Mutating a nanobody against a bacterial aspartyl protease

The surface that the nanobody covered on its target, a bacterial aspartyl protease, was made mostly of strands and loops, with hydrophobic side chains lying among charged and polar ones. All structures and outcomes described here are predictions from a structural model, plausible but untested by experiment.

Target sequence: MGLTFVSITISNPADPDKKTTVDCLIDSGAVYSVIPKRILNNLKIKPEETRQFTLANGEKMKRAVGIARFQMNGKKGGTPVVFGEKKDSDLLGATALEAMGMTFNPLTRELLPLLMIIG

Starting nanobody: EVQLVESGGGVVQPGGSLRLSCAASGFTFSNYIDYWYRQAAGIERELIATISSGGSTAYVDSVKGRFTISRDNSENTMYLQMNSLRAEDTGLYYCARRYKSDGGYLYWGQGTLVTVSS

Co-folded model of the target and the binder:
């Protein structure tokens, strides 16, 4: 079962020509992607809400969430993104994969198109 | 209290080898990913290798074929075997751990210094 790094292109949906590429770890168990806040701020992506996480030791932490446009392998989609603190991991989560019409197979380490199954 | 402690850093000549260790304690959940990062002077930390609790690994291109990440689950310790070391590998090496349920939050060690010099 494999972990995979990918390069993902991030842009502000309001200004898609301004973009930055970020190396992320694919984590299909994470709902939202985590991108460094300095990158999101440079793209003028605004925080729209705050989410709370419970850490392993029971402590709480909060992170801002906004909307970013993700692009990889010719696929694109807009989805919520967590504003990562400097010492967070950069992650490509399930909602970004689905927004780009993709899924990740952790057994084969492959990114695959989402398929419609017909009868 | 969760804790990660690196060891094994030192001074080595180009072409040499070092093995770094990262001992974990106080962690109670088993669904996690472990990381090695490094930081050269004046540069931001860079991720170089990762290993899941299930043993899956990934490496950045600059270390592929030279570095090997591994785990000993019985001792809750991960390792970084560094071979064919180069001057550009000099830096502070940090281990980190993330529970997969907790977003991007990382628990960090304090770092161990690797110096590759003649």

Residues are numbered sequentially along each chain, without an antibody numbering scheme. At the start, the binder's CDR2 lay over target Leu3 and Phe5, its CDR1 reached target Leu25, and its CDR3 met target Asp27, Leu55 and Ser89. Each round mutated the current lead, the best design up to that point, and was judged against it.

Round 1. The binder received p.Thr28Val, at a CDR1 position with no lasting target contact. The predicted outcome for binding was a steep decline. The mutant could not be placed reliably on the target, a result that the threonine's contacts did not explain.

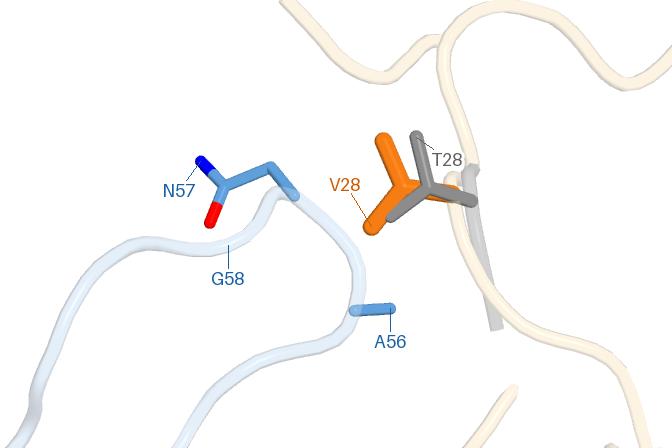
Binder p.Thr28Val near target Ala56, Asn57 and Gly58, with the old binder overlaid on the new pose, the old side chain gray, the new one orange and target residues blue. Throughout, dashed lines are the polar contacts of just the one model drawn; the discussion ignores those that don't recur across predictions.

Round 2. Here p.Ser56Tyr, p.Tyr105Arg and p.Tyr107Trp came together. Binder Ser56 had touched target Gly2 and hydrogen-bonded to Arg109 and the backbone of Met1 and Leu3. Binder Tyr105 had rested on target Leu55 and Met61, and Tyr107 had grazed target Asn57. Upon mutation, the complex was predicted to form far less readily. No dependable pose emerged. Crowding at 56 or lost aromatic packing at 105 may have contributed.

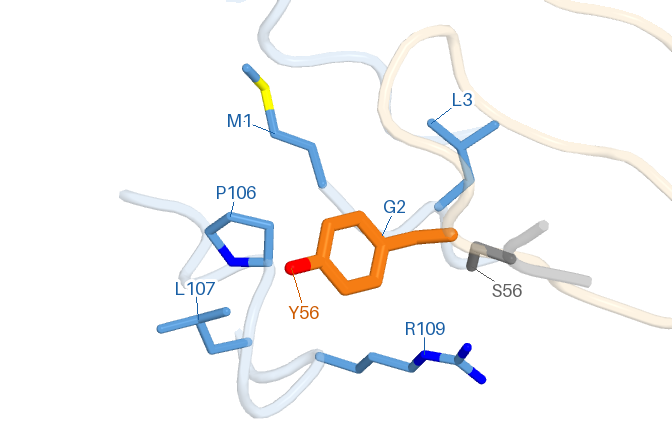
Binder p.Ser56Tyr beside target Met1, Gly2, Leu3 and Arg109.

Round 3. The mutation p.Arg98Ile replaced a CDR3 arginine that formed a salt bridge with target Asp27 and lay against Leu91. The outcome was a large loss of predicted binding. The binder found no settled position, probably because isoleucine had neither the charge nor the reach to pair with the aspartate.

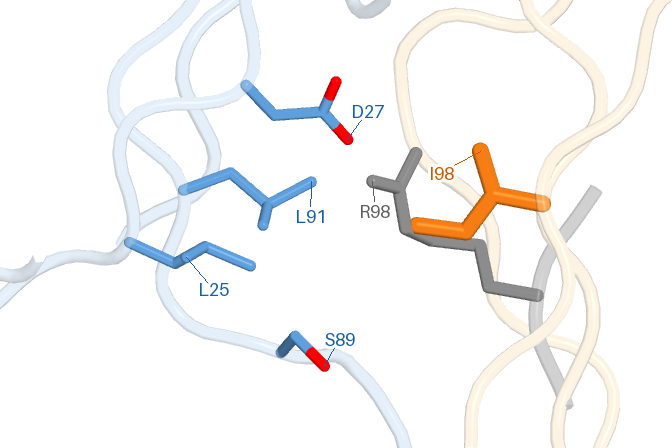
Binder p.Arg98Ile with target Leu25, Asp27, Ser89 and Leu91.

Round 4. The starting design, still the current lead, received p.Gly54Asp, p.Lys100Ser and p.Gly103Pro. Gly54 had lacked a steady partner, while Lys100 had brushed target Asp27 and Gly103 target Leu91. Predicted binding improved, and all three were carried forward. Binder Asp54 lay against target Met1 and hydrogen-bonded to its backbone, while binder Ser52 took over Ser56's bond to that backbone. Pro103 packed against target Phe53 and Met61, and Ser100 only skimmed the target. Proline may have covered a hydrophobic patch while stiffening CDR3, but no single mutation could be credited.

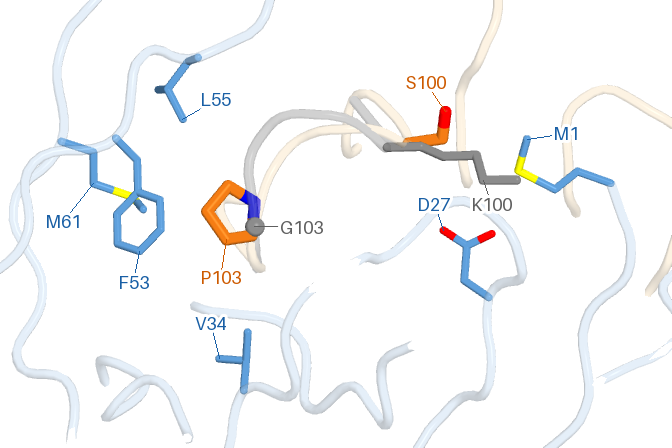
Binder p.Gly103Pro and p.Lys100Ser with target Met1, Asp27, Phe53 and Met61.

Round 5. In CDR2, p.Ser52Phe replaced the serine that bonded to the target's Met1 backbone and touched Leu3. Upon this change, the modelled complex formed less readily. The ring reached target Thr4, Leu25 and Arg109, but the hydrogen bond disappeared, and binder Ile33, Tyr35 and Asp54 lost packing. The new contacts apparently did not repay that disturbance.

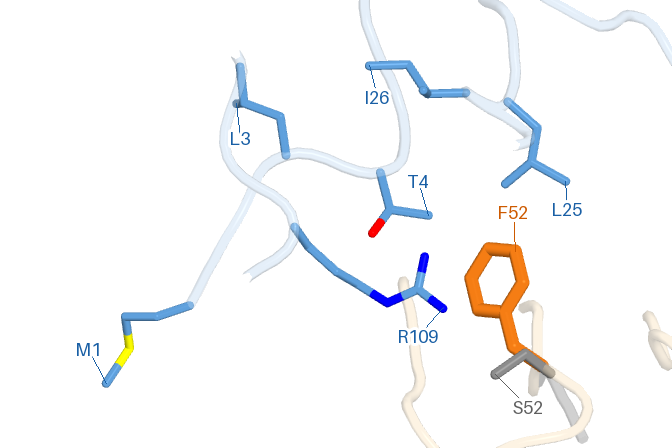
Binder p.Ser52Phe among target Met1, Leu3, Thr4, Leu25 and Arg109.

Round 6. This round combined p.Ala58Met, p.Arg98Thr and p.Gly104Phe. Ala58 had touched target Phe5, Arg98 had paired with target Asp27, and Gly104 had shared a backbone-to-backbone hydrogen bond with target Ser89. The outcome was a large loss of computed binding. The pose became uncertain. Losing the salt bridge may have sufficed, as round 3 suggested, though the other mutations could have added to it.

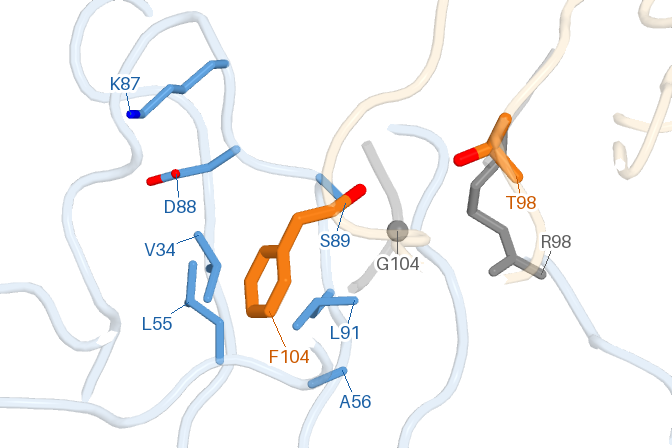
Binder p.Gly104Phe and p.Arg98Thr near target Leu55, Ser89 and Leu91, with the old binder overlaid on the new pose.

Round 7. A single change, p.Gly104Lys, was made at the CDR3 glycine whose backbone bonded to target Ser89. The expected outcome for binding was a sharp decline. No reliable placement remained. Lysine has the same backbone bonding groups, so the likely trouble was a lack of room, or a loop shape that glycine adopts more easily.

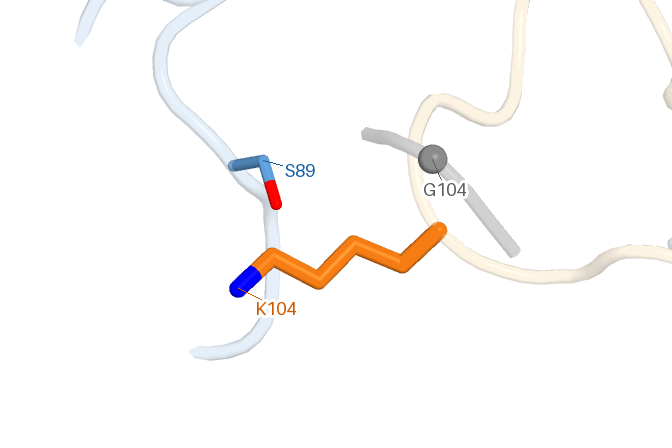
Binder p.Gly104Lys and target Ser89, with the old binder overlaid on the new pose.

Round 8. CDR3 received p.Ser100Thr, p.Pro103Leu and p.Leu106Asn. Ser100 had skimmed target Asp27, Gly29 and Ala30, Pro103 had covered target Phe53 and Met61, and Leu106 had leaned on target Asp88 and Ser89. Upon mutation, the complex was predicted to form about as readily, and the current lead stayed. Thr100 made no steady contact, Leu103 extended the packing to target Val34 and Val82, and Asn106 hydrogen-bonded to target Ser89 and the Lys87 backbone. Either these replacements were comparable, or their gains and losses cancelled.

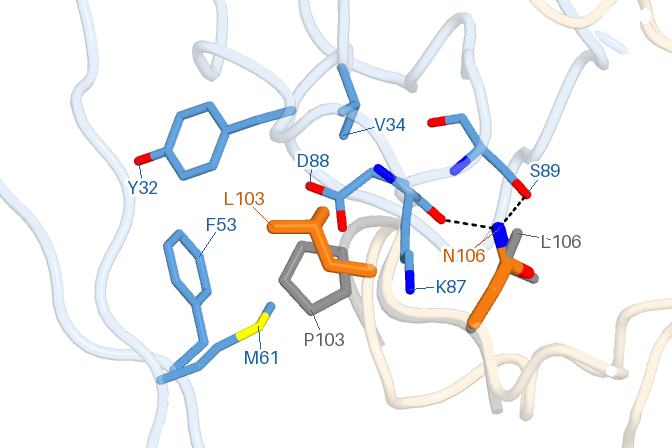
Binder p.Pro103Leu and p.Leu106Asn with target Val34, Phe53, Met61, Lys87 and Ser89.

Round 9. The mutation p.Ala58Val enlarged a CDR2 side chain resting on target Phe5. The outcome was a gain in predicted binding, and the valine joined the current lead. It contacted target Leu3 and Thr4 as well as Phe5, although binder Ile33 lost touch with Leu3. A compact, branched hydrophobic group seemed to fit this strand more fully than a methyl.

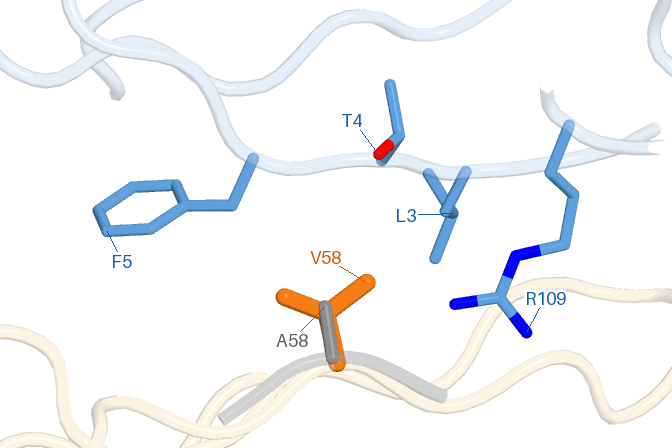
Binder p.Ala58Val with target Leu3, Thr4 and Phe5.

Round 10. The binder received p.Asp54Ser, p.Asp102Gly and p.Leu106Asn. Asp54 had held target Met1, Asp102 had touched target Leu55 and bonded to the Ala56 backbone, and Leu106 had met target Asp88 and Ser89. The predicted outcome for binding was a severe decline. There was no trustworthy pose. Since Asn106 had been tolerated in round 8, albeit in different company, suspicion fell on the loss of one or both aspartates.

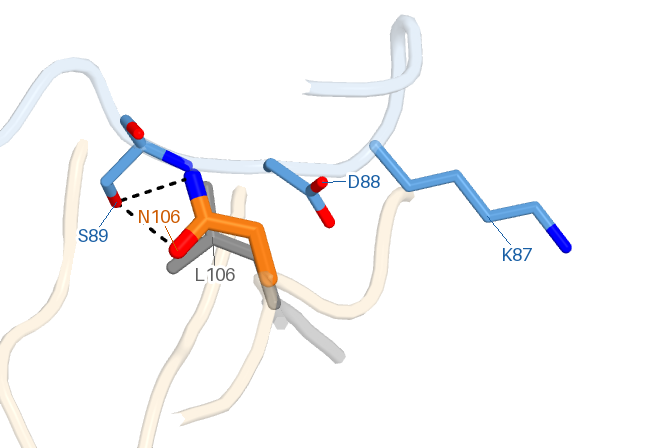
Binder p.Leu106Asn beside target Lys87, Asp88 and Ser89.

Round 11. The mutation p.Ser52Met altered the serine contacting target Met1 and Leu3. Upon this change, the modelled complex formed far less readily. Like phenylalanine, methionine reached target Thr4, Leu25 and Arg109. Binder Asp54 gained a salt bridge to target Arg109 but released Met1, and binder Thr50 left target Leu3. The arrangement around the target's N-terminus appeared to be worth more than the new charge pair.

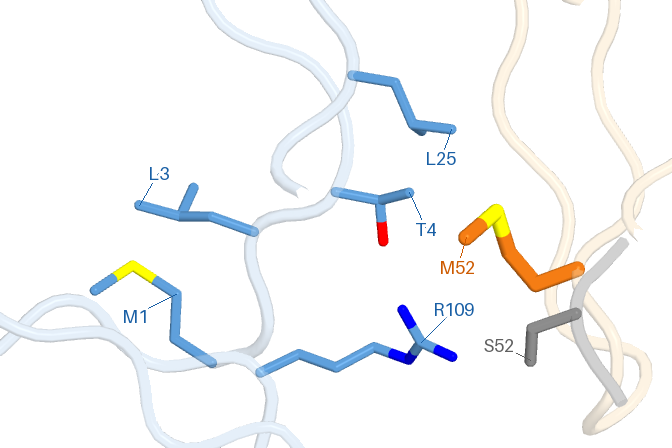
Binder p.Ser52Met among target Met1, Leu3, Thr4, Leu25 and Arg109.

Round 12. Next, p.Val58Trp replaced the valine lying across target Leu3, Thr4 and Phe5. The outcome was a loss of predicted binding. Tryptophan kept only Phe5, and binder Tyr35 came away from target Leu25. The indole was probably too bulky to sit closely along the strand.

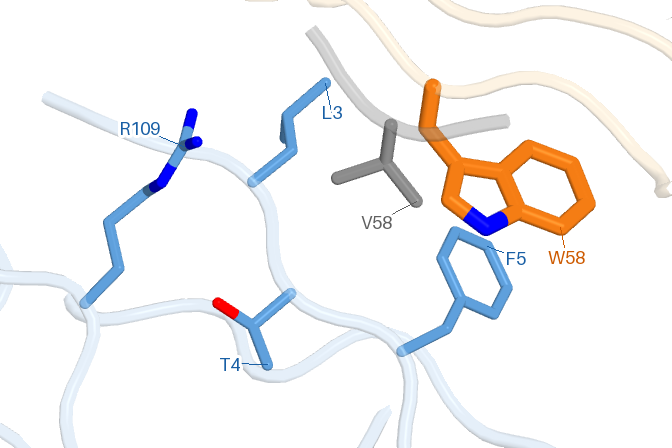
Binder p.Val58Trp with target Leu3, Thr4 and Phe5.

Round 13. The change p.Leu106Arg was made where CDR3 leaned on target Asp88 and Ser89. The computed outcome for binding was a steep decline. The binder's placement became doubtful. Although the nearby aspartate offered an opposite charge, arginine may have been too long for this spot, or unwelcome beside target Lys87.

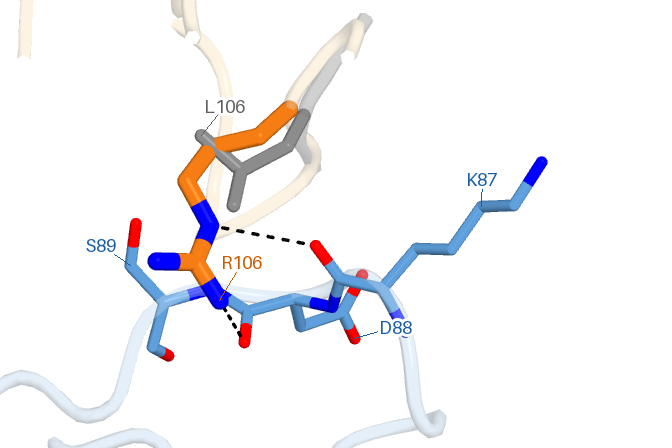
Binder p.Leu106Arg beside target Lys87, Asp88 and Ser89.

Round 14. In CDR1, p.Phe29Ser replaced a ring that had touched target Ala56 at the start but had no steady contact in the current lead. Upon mutation, the complex was predicted to form more readily, and the serine was kept. It made no steady contact either, while binder Ser56 replaced Thr50 against target Leu3. The contacts offered no clear explanation, so the effect may have been indirect.

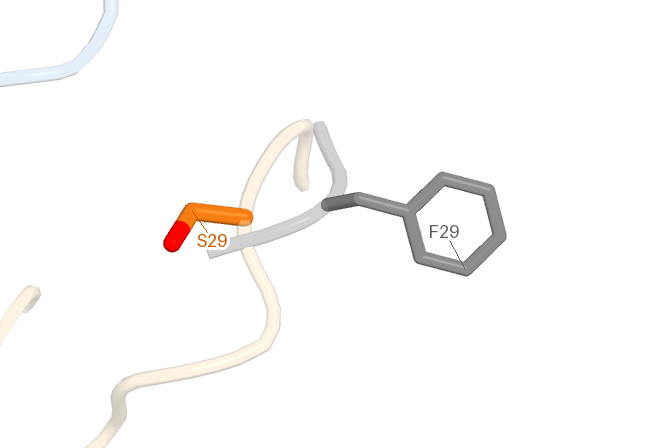
Binder p.Phe29Ser, with no target residue near enough to be drawn.

Round 15. This round combined p.Ser56Leu, p.Ser100His and p.Leu106Lys. In the current lead, Ser56 touched target Leu3, Ser100 target Met1, and Leu106 target Asp88 and Ser89. The outcome was a large loss of predicted binding. Yet Leu56 met target Arg109, His100 hydrogen-bonded to target Asp27 and Gly29, and Lys106 bonded along target Lys87 to Ser89. Meanwhile, binder Ser52 lost its bond to Met1 and Tyr35 its packing against Ser89. The added polar contacts perhaps failed to offset those losses and the cost of shedding water.

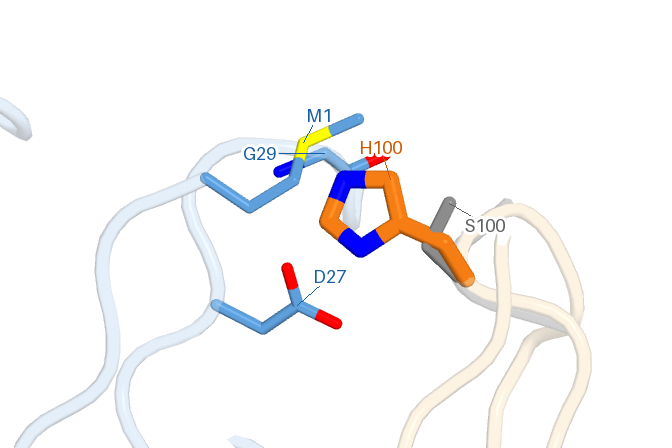
Binder p.Ser100His with target Met1, Asp27 and Gly29.

Round 16. The binder received p.Val58Glu, p.Asp102Glu and p.Gly104Leu. Val58 had covered target Leu3 to Phe5, Asp102 had engaged target Leu55 and Ala56, and Gly104 had bonded to target Ser89. Predicted binding declined sharply. No convincing pose resulted. Charge against a hydrophobic strand and bulk at 104 were plausible causes, but could not be separated from the change at 102.

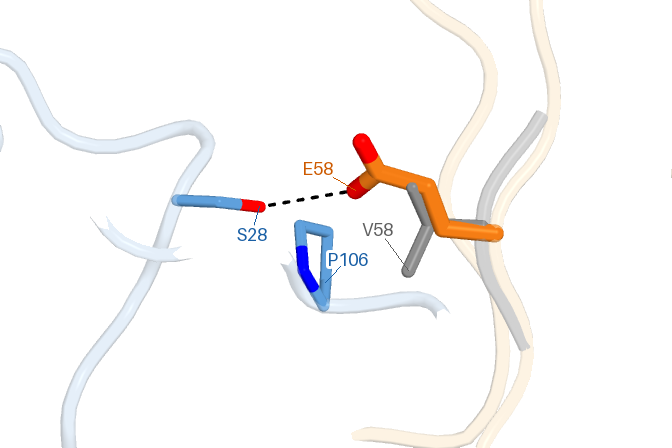
Binder p.Val58Glu near target Ser28 and Pro106, with the old binder overlaid on the new pose.

Round 17. Together, p.Asp54Ser, p.Arg98Gly and p.Leu106Glu replaced the binder's partners for target Met1, for Asp27 and Leu91, and for Asp88 and Ser89, respectively. Upon mutation, the modelled complex formed far less readily. Its geometry was unresolved, as with every other replacement of Arg98, which again implicated the salt bridge without isolating it.

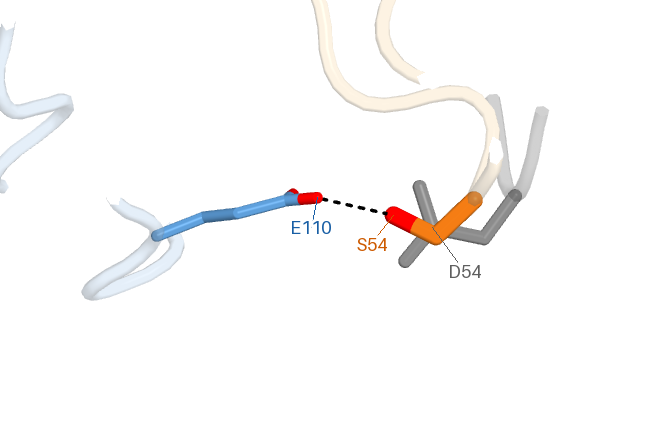
Binder p.Asp54Ser near target Glu110, with the old binder overlaid on the new pose.

Round 18. The mutation p.Ser52Thr added a methyl group to the serine contacting target Met1 and Leu3. The outcome was a large loss of expected binding. Threonine kept a hydroxyl but made no lasting target contact, and binder Ser56 slipped off Leu3. Branching may have kept that hydroxyl from pointing at the Met1 backbone.

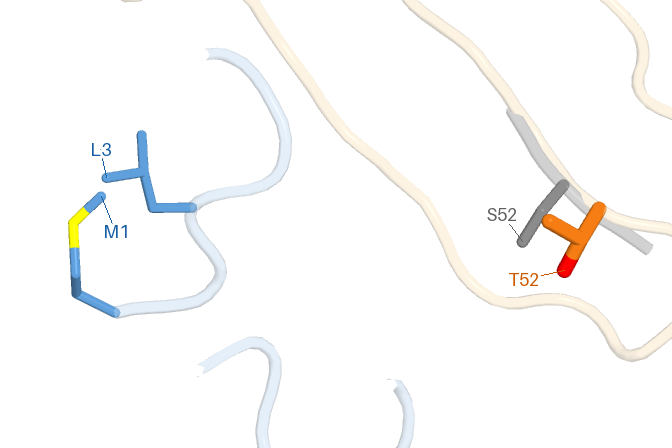
Binder p.Ser52Thr with target Met1 and Leu3.

Round 19. The binder received p.Ser52Thr, p.Asp54Ser and p.Gly104Phe. Ser52 and Asp54 had bonded to the target backbone at Met1, and Gly104 at Ser89. The predicted outcome for binding was a steep decline. The mutant could not be positioned with confidence. Single changes at 52 and 104 had each been damaging, so both probably contributed here.

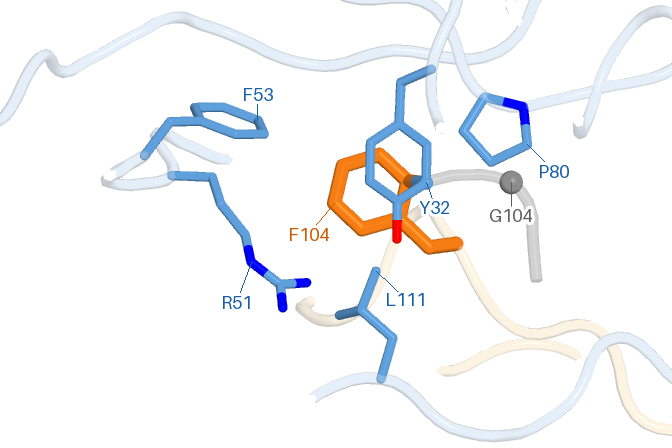
Binder p.Gly104Phe near target Tyr32, Arg51 and Phe53, with the old binder overlaid on the new pose.

The best design overall was the lead from round 14, carrying p.Phe29Ser, p.Gly54Asp, p.Ala58Val, p.Lys100Ser and p.Gly103Pro. Its predicted binding was far better than that of the start, and its interface was modelled with confidence.

Final nanobody: EVQLVESGGGVVQPGGSLRLSCAASGFTSSNYIDYWYRQAAGIERELIATISSDGSTVYVDSVKGRFTISRDNSENTMYLQMNSLRAEDTGLYYCARRYSSDPGYLYWGQGTLVTVSS

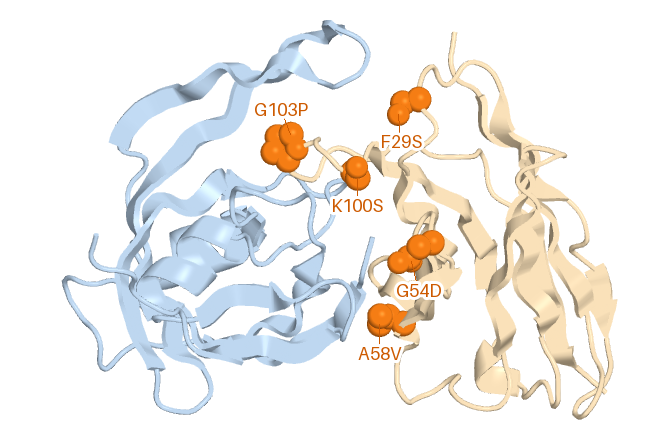
The whole final complex, with the target pale blue, the binder pale orange and side chains that differ from the start as orange spheres.

In the binder's CDR3, the predictions favored arginine at 98 opposite target Asp27, and glycine at 104 against the backbone of target Ser89. They preferred leucine to arginine at 106, where asparagine was tolerated in one combination. Binder Pro103 and Tyr105 covered the hydrophobic patch of target Phe53, Leu55 and Met61, with binder Asp102 bonding alongside, although these three were never varied alone.

In CDR2, the predictions favored serine at 52 for the target's Met1 backbone, and a compact hydrophobic valine at 58 for the strand from Leu3 to Phe5. Binder Asp54, Ser100 and Pro103 were favored as a group. In CDR1, Thr28 and Ser29 were preferred despite having no steady target contacts. The changes to avoid, by these predictions, were removing the arginine at 98, enlarging 52 or 104, and placing a bulky ring at 58 or a long charged side chain at 106.